An arginine on a loop was the most distinctive residue of this site: in the starting model, an aspartate, an asparagine and a methionine from the binder all gathered around it. It belonged to our target, a bacterial protein containing an integrase SAM-like N-terminal domain.

The target sequence: MNNLTDREINEAKKRTKYIYPDNISHEHNDCIKIAYEWLDAQKKNKSQTTKRFMLKHYIQEWSGKYISTSDVEVAATLHPEINGQYPFYNISSRLTEPSVSRLENIGEPEHSNTNRNKHKSEIYKLHE

The starting design, a 64-residue minibinder: SLVLDAMLDDDPDSPENKKLDKLLLRMQKEGGPAAKMAARIVKMMEVYYDLKYFGPEAAEKALQ

In silico complex, binder last:
Amino acid sequence: MNNLTDREINEAKKRTKYIYPDNISHEHNDCIKIAYEWLDAQKKNKSQTTKRFMLKHYIQEWSGKYISTSDVEVAATLHPEINGQYPFYNISSRLTEPSVSRLENIGEPEHSNTNRNKHKSEIYKLHE
Amino acid sequence: SLVLDAMLDDDPDSPENKKLDKLLLRMQKEGGPAAKMAARIVKMMEVYYDLKYFGPEAAEKALQ
């Protein structure tokens, strides 16, 4: 697990090219860490794909936490192998289901939603 | 019509969704008014997904 600091995350918020620049919304820095772990599990292509992924929703479903689009974008900005702009990044269309062990070291974002009840392993072609 | 057809089709690999993906990416890369329109379309699709699968509270958060 990468130990992203709040300083690194807050700096990344400033350099992120947001898809909704008039509606930037961050839930919590731990939500950014969760998105980072999901993205890190994916295989990276050399160039961005033309396939639109519903990234925030896949990450919400996997983690069981509400994740904003802005949080995903900061996580992508932080990742050294990810290129592109939401929702078109250079991740493989053959999605890898991240191990839930990736979540063990992330703090406790306070969310009341039940997104993990909607987790769908069948969208993933590979599994950690 | 393309946006509506793609939104109503639950298959992300459908021909309509594939056509929409290419259009949205091209609009995003063009920048300016085209990129703003692409962003509005993506936002509408995200809110629709939240409403359909996660309920009205999630959709309301997504609209903010």
């Amino acid at each position: 697990m990468n130990n992203l600091t709040d300083r690194e995350i807050n700096e990344a918020k400033k350099r992120t090219k947001y898809i909704y620049p008039d509606n930037i919304s961050h839930e919590h820095n731990d939500c950014i860490k969760i998105a980072y772990e999901w993205l890190d599990a994916q295989k990276k292509n050399k160039s961005q794909t033309t396939k639109r992924f519903m990234l925030k929703h896949y990450i919400q479903e996997w983690s069981g936490k509400y994740i904003s689009t802005s949080d995903v974008e900061v996580a992508a900005t932080l990742h050294p192998e990810i290129n592109g702009q939401y929702p078109f990044y250079n991740i493989s269309s053959r999605l890898t289901e991240p191990s839930v062990s990736r979540l063990e070291n992330i703090g406790e974002p306070e969310h009341s939603n039940t997104n993990r009840n909607k987790h769908k392993s069948e969208i993933y072609k590979l599994h950690e | 019509s393309l946006v509506l057809d793609a939104m109503l089709d639950d298959d992300p690999d459908s021909p309509e969704n594939k056509k929409l993906d290419k259009l949205l990416l091209r609009m995003q890369k063009e920048g300016g008014p085209a990129a703003k329109m692409a962003a509005r379309i993506v936002k509408m699709m995200e809110v629709y997904y939240d409403l359909k699968y996660f309920g009205p509270e999630a959709a309301e958060k997504a609209l903010q």

That arginine was R52. The binder's second helix lay against it and the target's F88, while the third ran past the target's Y20, M54, K56 and H57. Each mutant was compared with the parent, meaning the best design up to that point. Structures and effects on binding were all inferred from a prediction model, and none was measured.

## K43P

We began in the third helix with K43P, which was predicted to underperform the parent by a wide margin. The lysine had rested against the target's Y20 and made a backbone hydrogen bond to it. With proline, the model could not place the binder with confidence. Proline lacks a backbone NH and tends to kink helices, so it may have distorted this one.

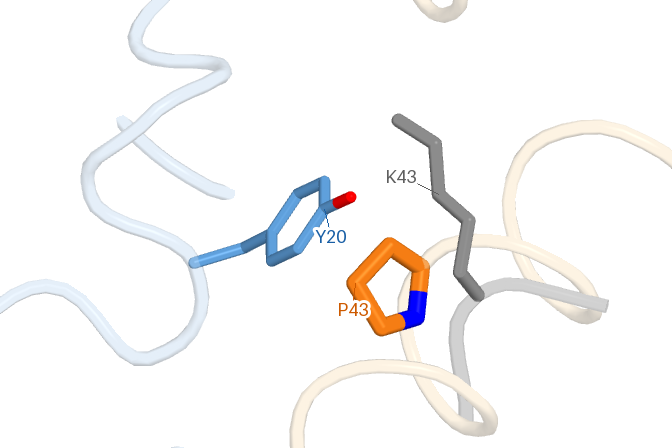
K43P beside the target's Y20, with the old side chain in gray, the new one in orange and target residues in blue. The close-ups each come from a single predicted structure, whose polar contacts are dashed; the text follows the consensus of the predictions, so the two can differ.

## L24M

For L24M, in the second helix, the model expected binding to hold about level. Leucine had leaned on the target's F88. Methionine, also hydrophobic but more flexible, kept that contact and reached the target's R52 too. The extra reach brought no evident benefit, and leucine stayed.

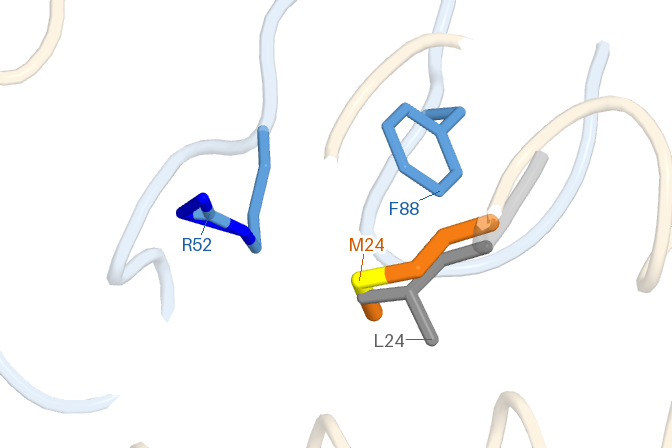
L24M with the target's R52 and F88.

## Y49L

With Y49L, in the third helix, predicted affinity improved over the parent. Tyrosine had packed against the target's M54 and H57 and hydrogen-bonded to its E61. Leucine gave up the bond but kept both packing partners, and the binder's E46 now packed against the target's T69. A compact hydrophobic side chain apparently mattered more here than the hydroxyl. This mutant became the parent.

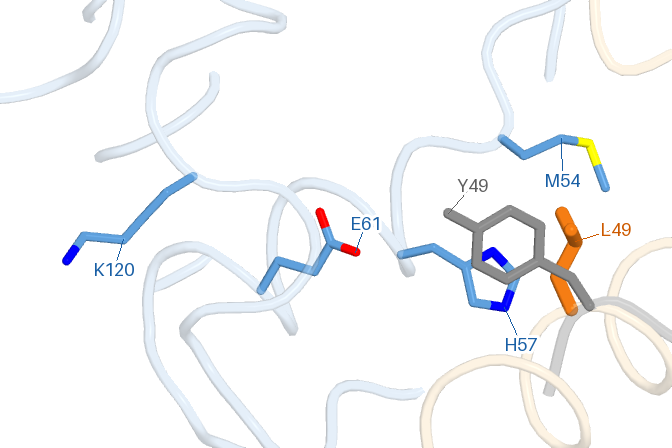
Y49L with the target's M54, H57, E61 and K120.

## E46H

In this model, E46H appeared to leave the binder far worse at binding. The glutamate, midway along the third helix, had hydrogen-bonded to the target's Y20, T69 and Y86 while lying against its M54, K56 and H57. Histidine preserved most of that but lost the bond to Y20. It also removed a negative charge beside the target's K56, a plausible reason for the drop.

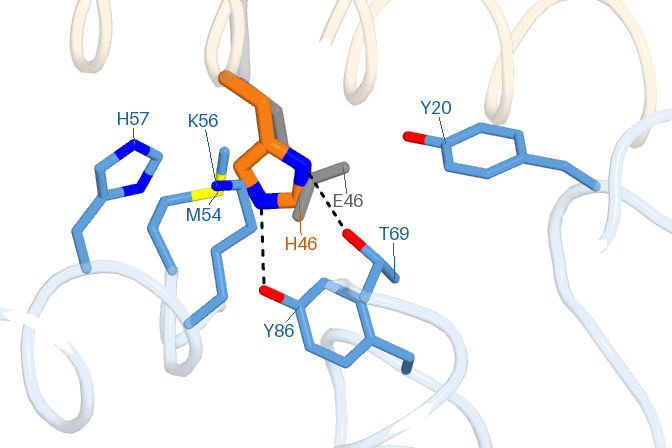
E46H among the target's Y20, M54, K56, H57, T69 and Y86.

## A58E

Set against the parent, A58E was predicted to be the weaker binder. Alanine, in the fourth helix, had touched the target's Y66, and glutamate did too, so the contacts left the result unexplained. Perhaps a charged group sat poorly against that ring.

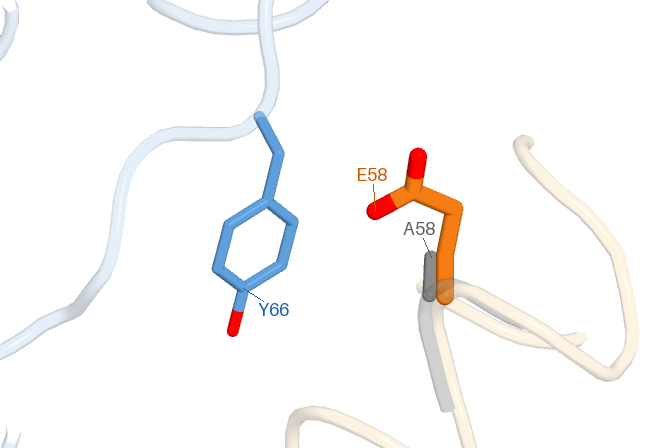
A58E beside the target's Y66.

## P12L

For P12L, in the loop before the second helix, the model expected binding to rise. Proline had only grazed the target's K51, whereas leucine packed against it. Lysine has a long hydrocarbon stem, which probably gave leucine a useful surface. The binder's M45 also gained contact with the target's M54. We carried P12L forward alongside Y49L.

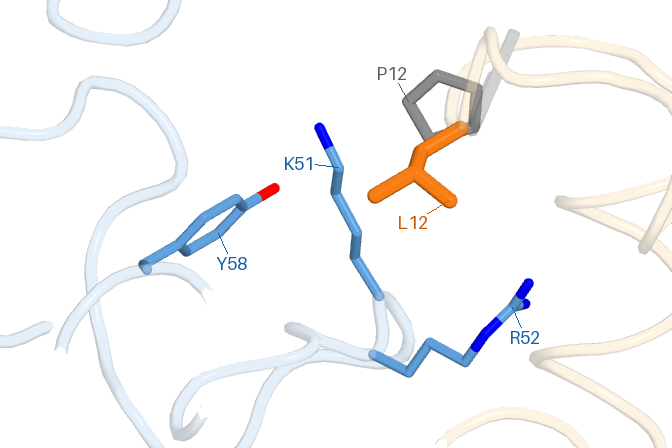
P12L near the target's K51, R52 and Y58.

## D50S

Predicted affinity diminished with D50S, in the third helix. Aspartate had formed a salt bridge with the target's K56 and hydrogen bonds with its H57 and Q60. Serine, short and neutral, scarcely reached K56, and the binder's E46 lost its packing against that lysine too. This patch seemed to need the carboxylate.

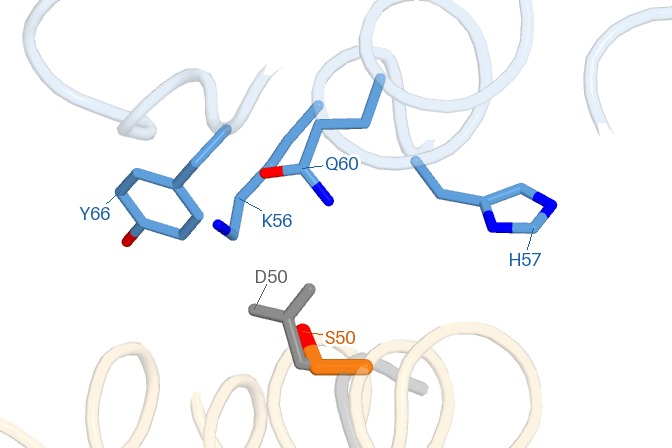
D50S with the target's K56, H57, Q60 and Y66.

## L24I and K43R

Together, L24I and K43R appeared in the model to leave the binder much poorer at binding. Isoleucine still met the target's F88. Arginine kept lysine's contacts with the target's Y20 and added one with its N23. Elsewhere, the binder's K29 lost a hydrogen bond to the target's Q48. The blame could not be assigned to either replacement from this mutant.

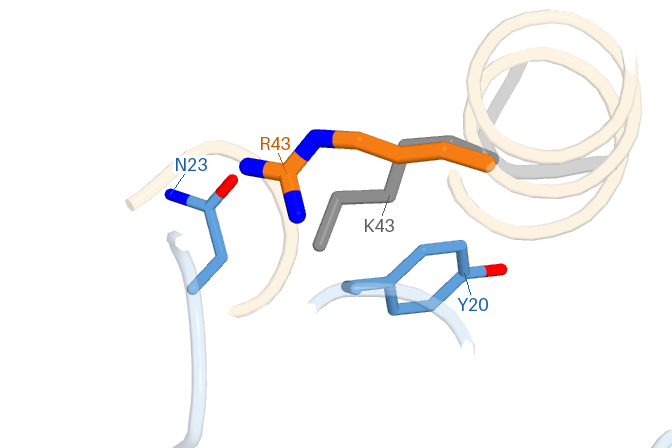
K43R with the target's Y20 and N23.

## K43Q

On its own, K43Q was predicted to fall far short of the parent. Glutamine retained both the packing and the backbone bond to the target's Y20, although the binder's M45 and E46 lost packing against the target's M54 and T69, respectively. The local contacts offered little explanation. Charge could not easily be the whole story, since the arginine mutant had also fared badly.

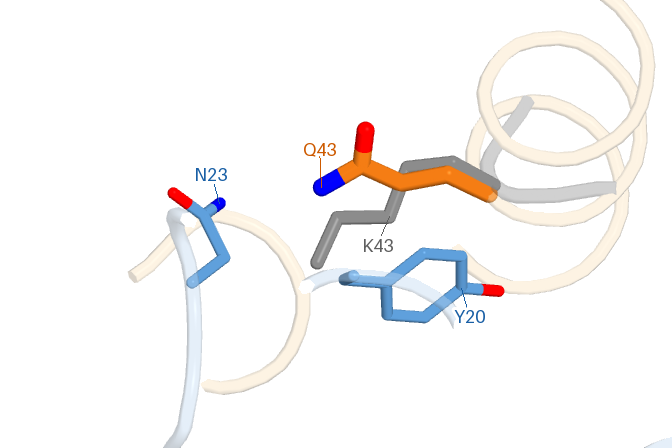
K43Q with the target's Y20 and N23.

## L24W and E46M

For L24W with E46M, the model expected binding to fall sharply. It found no reliable arrangement of the complex, so we had no new contacts to read. Tryptophan brought a bulky ring to where leucine had met the target's F88, and methionine could not reproduce glutamate's hydrogen bonds to the target's Y20, T69 and Y86. Either might have been responsible.

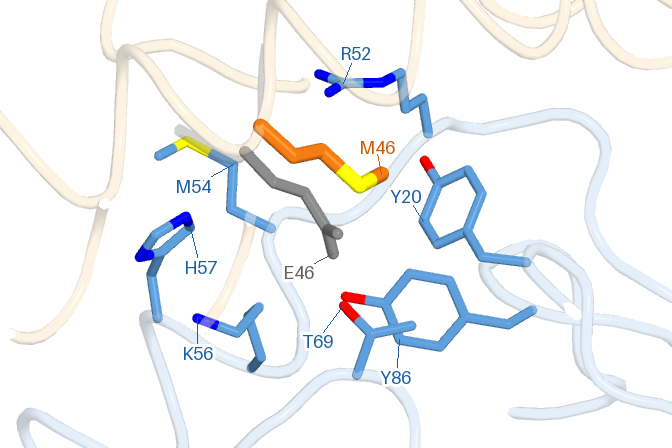
E46M with the target's Y20, R52, M54, K56, H57, T69 and Y86.

## L49F

With L49F, predicted affinity declined from the parent's. Phenylalanine lay against the target's M54 and H57, just as leucine had, but the binder's M45 and E46 both lost touch with M54. Leucine had now been preferred to both tyrosine and phenylalanine, suggesting that a ring here interfered with the fit of its neighbours.

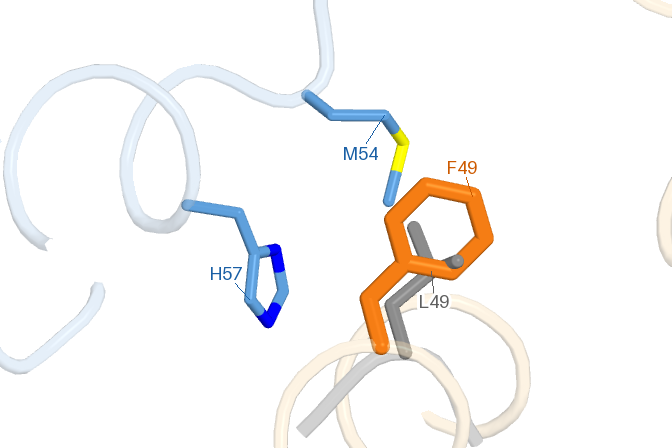
L49F against the target's M54 and H57.

## L49R and A62K

In this model, L49R with A62K seemed to make the binder far worse at binding. Arginine kept leucine's packing partners and added a salt bridge to the target's E61. In the fourth helix, alanine's backbone bond to the target's Y66 disappeared, and lysine merely brushed the target's N113. Whichever replacement did the damage, the new salt bridge did not rescue the pair.

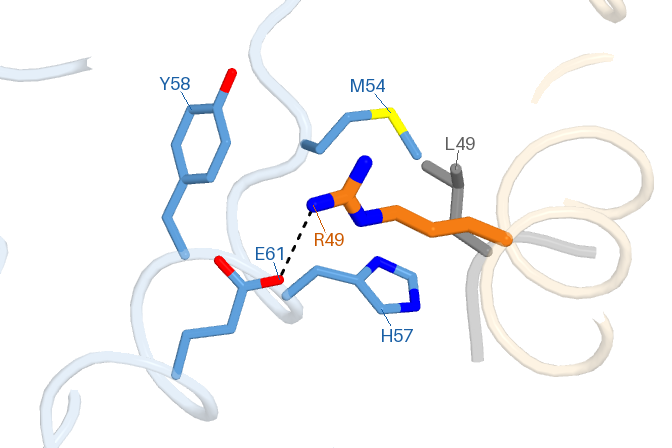
L49R with the target's M54, H57, Y58 and E61.

## E46D and D50S

The combination of E46D and D50S was predicted to underperform the parent. The shorter aspartate at 46 formed a salt bridge with the target's K56 and a hydrogen bond with its H57, but no longer reached its Y20, T69 or Y86. Serine again lost the bonds at 50. Since D50S alone had already been unfavorable, the cost of E46D remained uncertain.

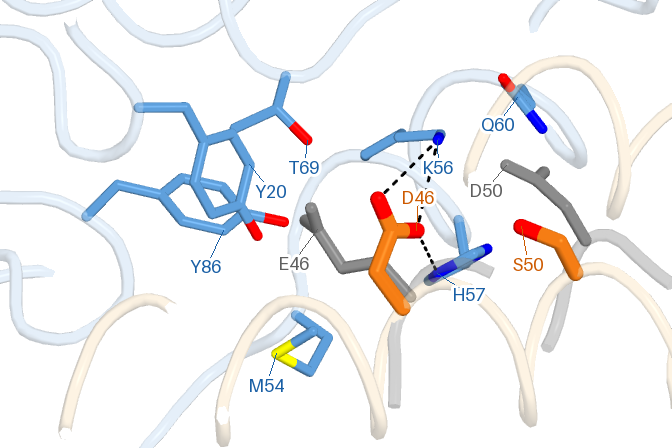
E46D and D50S with the target's Y20, M54, K56, H57, Q60, T69 and Y86.

## E46Q

For E46Q, the model expected a steep fall in binding. Glutamine still hydrogen-bonded to the target's T69 and Y86, but lost its Y20, K56 and H57. This was an informative comparison, because glutamine has nearly the shape of glutamate without the charge. Like histidine, it pointed to a need for an acid here.

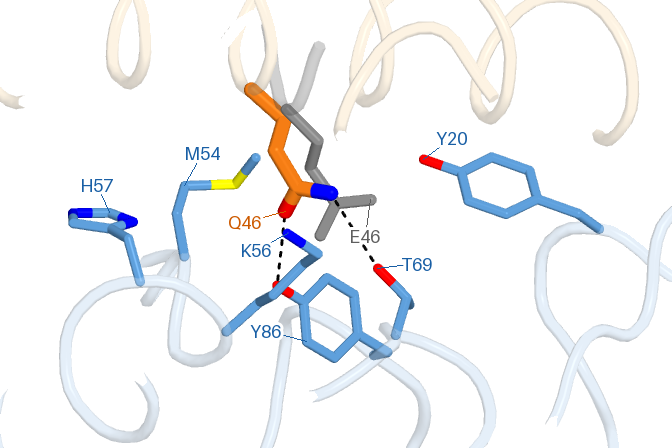
E46Q among the target's Y20, M54, K56, H57, T69 and Y86.

## L24I and M45E

With L24I and M45E, predicted affinity improved greatly over the parent. Isoleucine took over leucine's contact with the target's F88. In the third helix, methionine had packed against the target's R52 and M54; glutamate kept M54 and formed a salt bridge with R52. The binder's L20 also settled against R52, and its E46 gained a salt bridge to the target's K56 while losing the bond to Y86.

Pairing an acid with that arginine was an attractive explanation, but neither replacement was tested alone. Both entered the new parent.

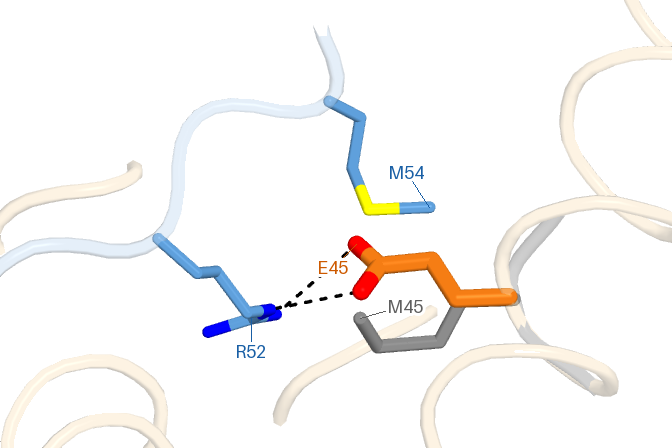
M45E with the target's R52 and M54.

## I24Y

In the model, I24Y appeared to leave the binder much less able to bind. Tyrosine kept the contact with the target's F88 and reached its R52, as methionine once had. But the binder's A39 and V42 both came away from the target's I19. The larger ring may have shifted the binder enough to loosen its third helix.

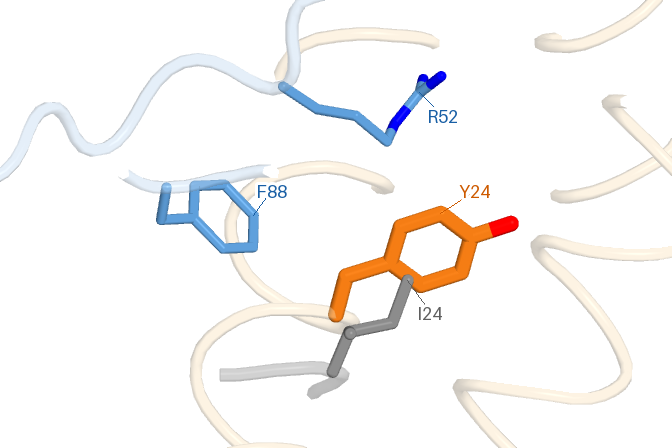
I24Y with the target's R52 and F88.

## E45N and L49K

Compared with the parent, E45N with L49K was predicted to bind far more weakly. Asparagine lost the salt bridge to the target's R52 and hardly reached its M54. Lysine preserved leucine's packing, but brought a positive charge beside the target's M54 and H57. The binder's E46 also lost its salt bridge to the target's K56. The result fitted a role for the acid at 45 without isolating it.

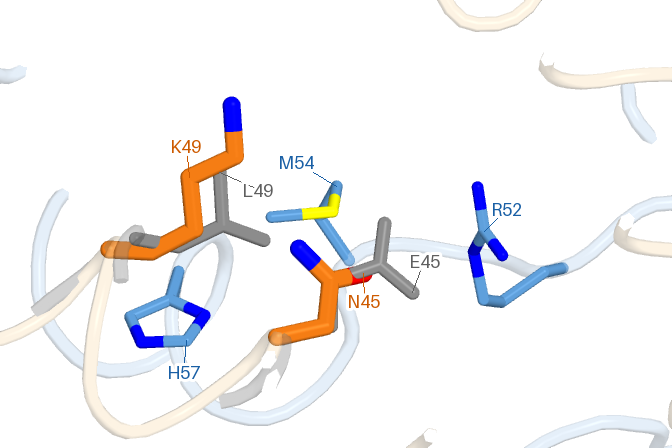
L49K and E45N with the target's R52, M54 and H57.

## D21S and E46D

For D21S with E46D, the model expected binding to drop. In the second helix, D21 had packed against the target's K51 and R52, holding the arginine by both a salt bridge and a bond to its backbone. Serine managed a hydrogen bond to R52 and a contact with the target's F88. Aspartate at 46 kept glutamate's hydrogen bonds this time, but lost the salt bridge to the target's K56. Each replacement thus removed a charge pair, and either could have contributed.

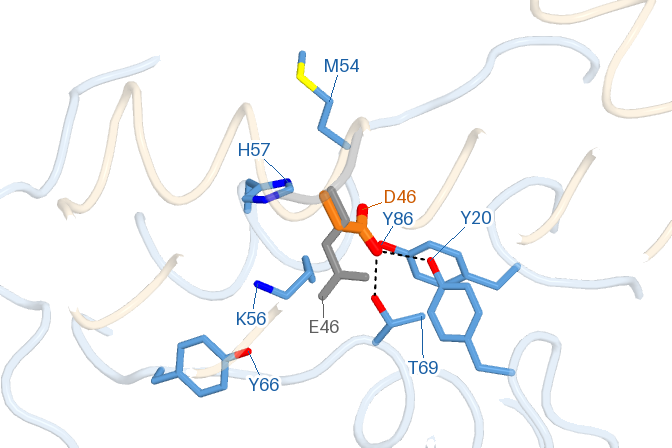
E46D with the target's Y20, M54, K56, H57, Y66, T69 and Y86.

## What the predictions favored

The best design overall carried P12L, L24I, M45E and Y49L. It had a confidently modelled interface and was predicted to bind far better than the start.

Its sequence: SLVLDAMLDDDLDSPENKKLDKLILRMQKEGGPAAKMAARIVKMEEVYLDLKYFGPEAAEKALQ

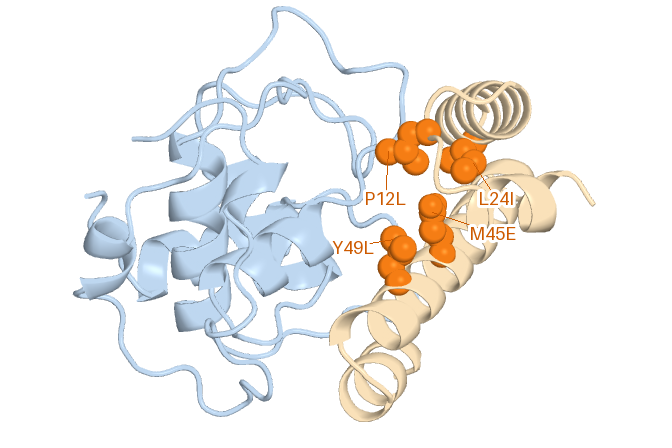
The whole final complex, with the target in pale blue, the binder in pale orange and the side chains changed from the start as orange spheres.

So what did this target want? Above all, the predictions favored acids facing its positive residues: the binder's D21 and E45 at R52, and its E46 and D50 at K56. The evidence was cleanest at 46 and 50, where single replacements that removed the charge weakened predicted binding. Positions 21 and 45 changed only in pairs.

Around those charges, the model preferred medium-sized hydrophobic side chains: leucine at 12 against the target's K51, isoleucine or leucine at 24 against its F88, and leucine at 49 against its M54 and H57. It also favored keeping lysine at 43 beside the target's Y20 and alanine at 58 beside its Y66.

The things to avoid, by these predictions, were proline or glutamine at 43, aromatic rings at 24 and 49, glutamate at 58, and the loss of an interface acid. Positive charges at 49 looked unpromising too, although they appeared only alongside other replacements.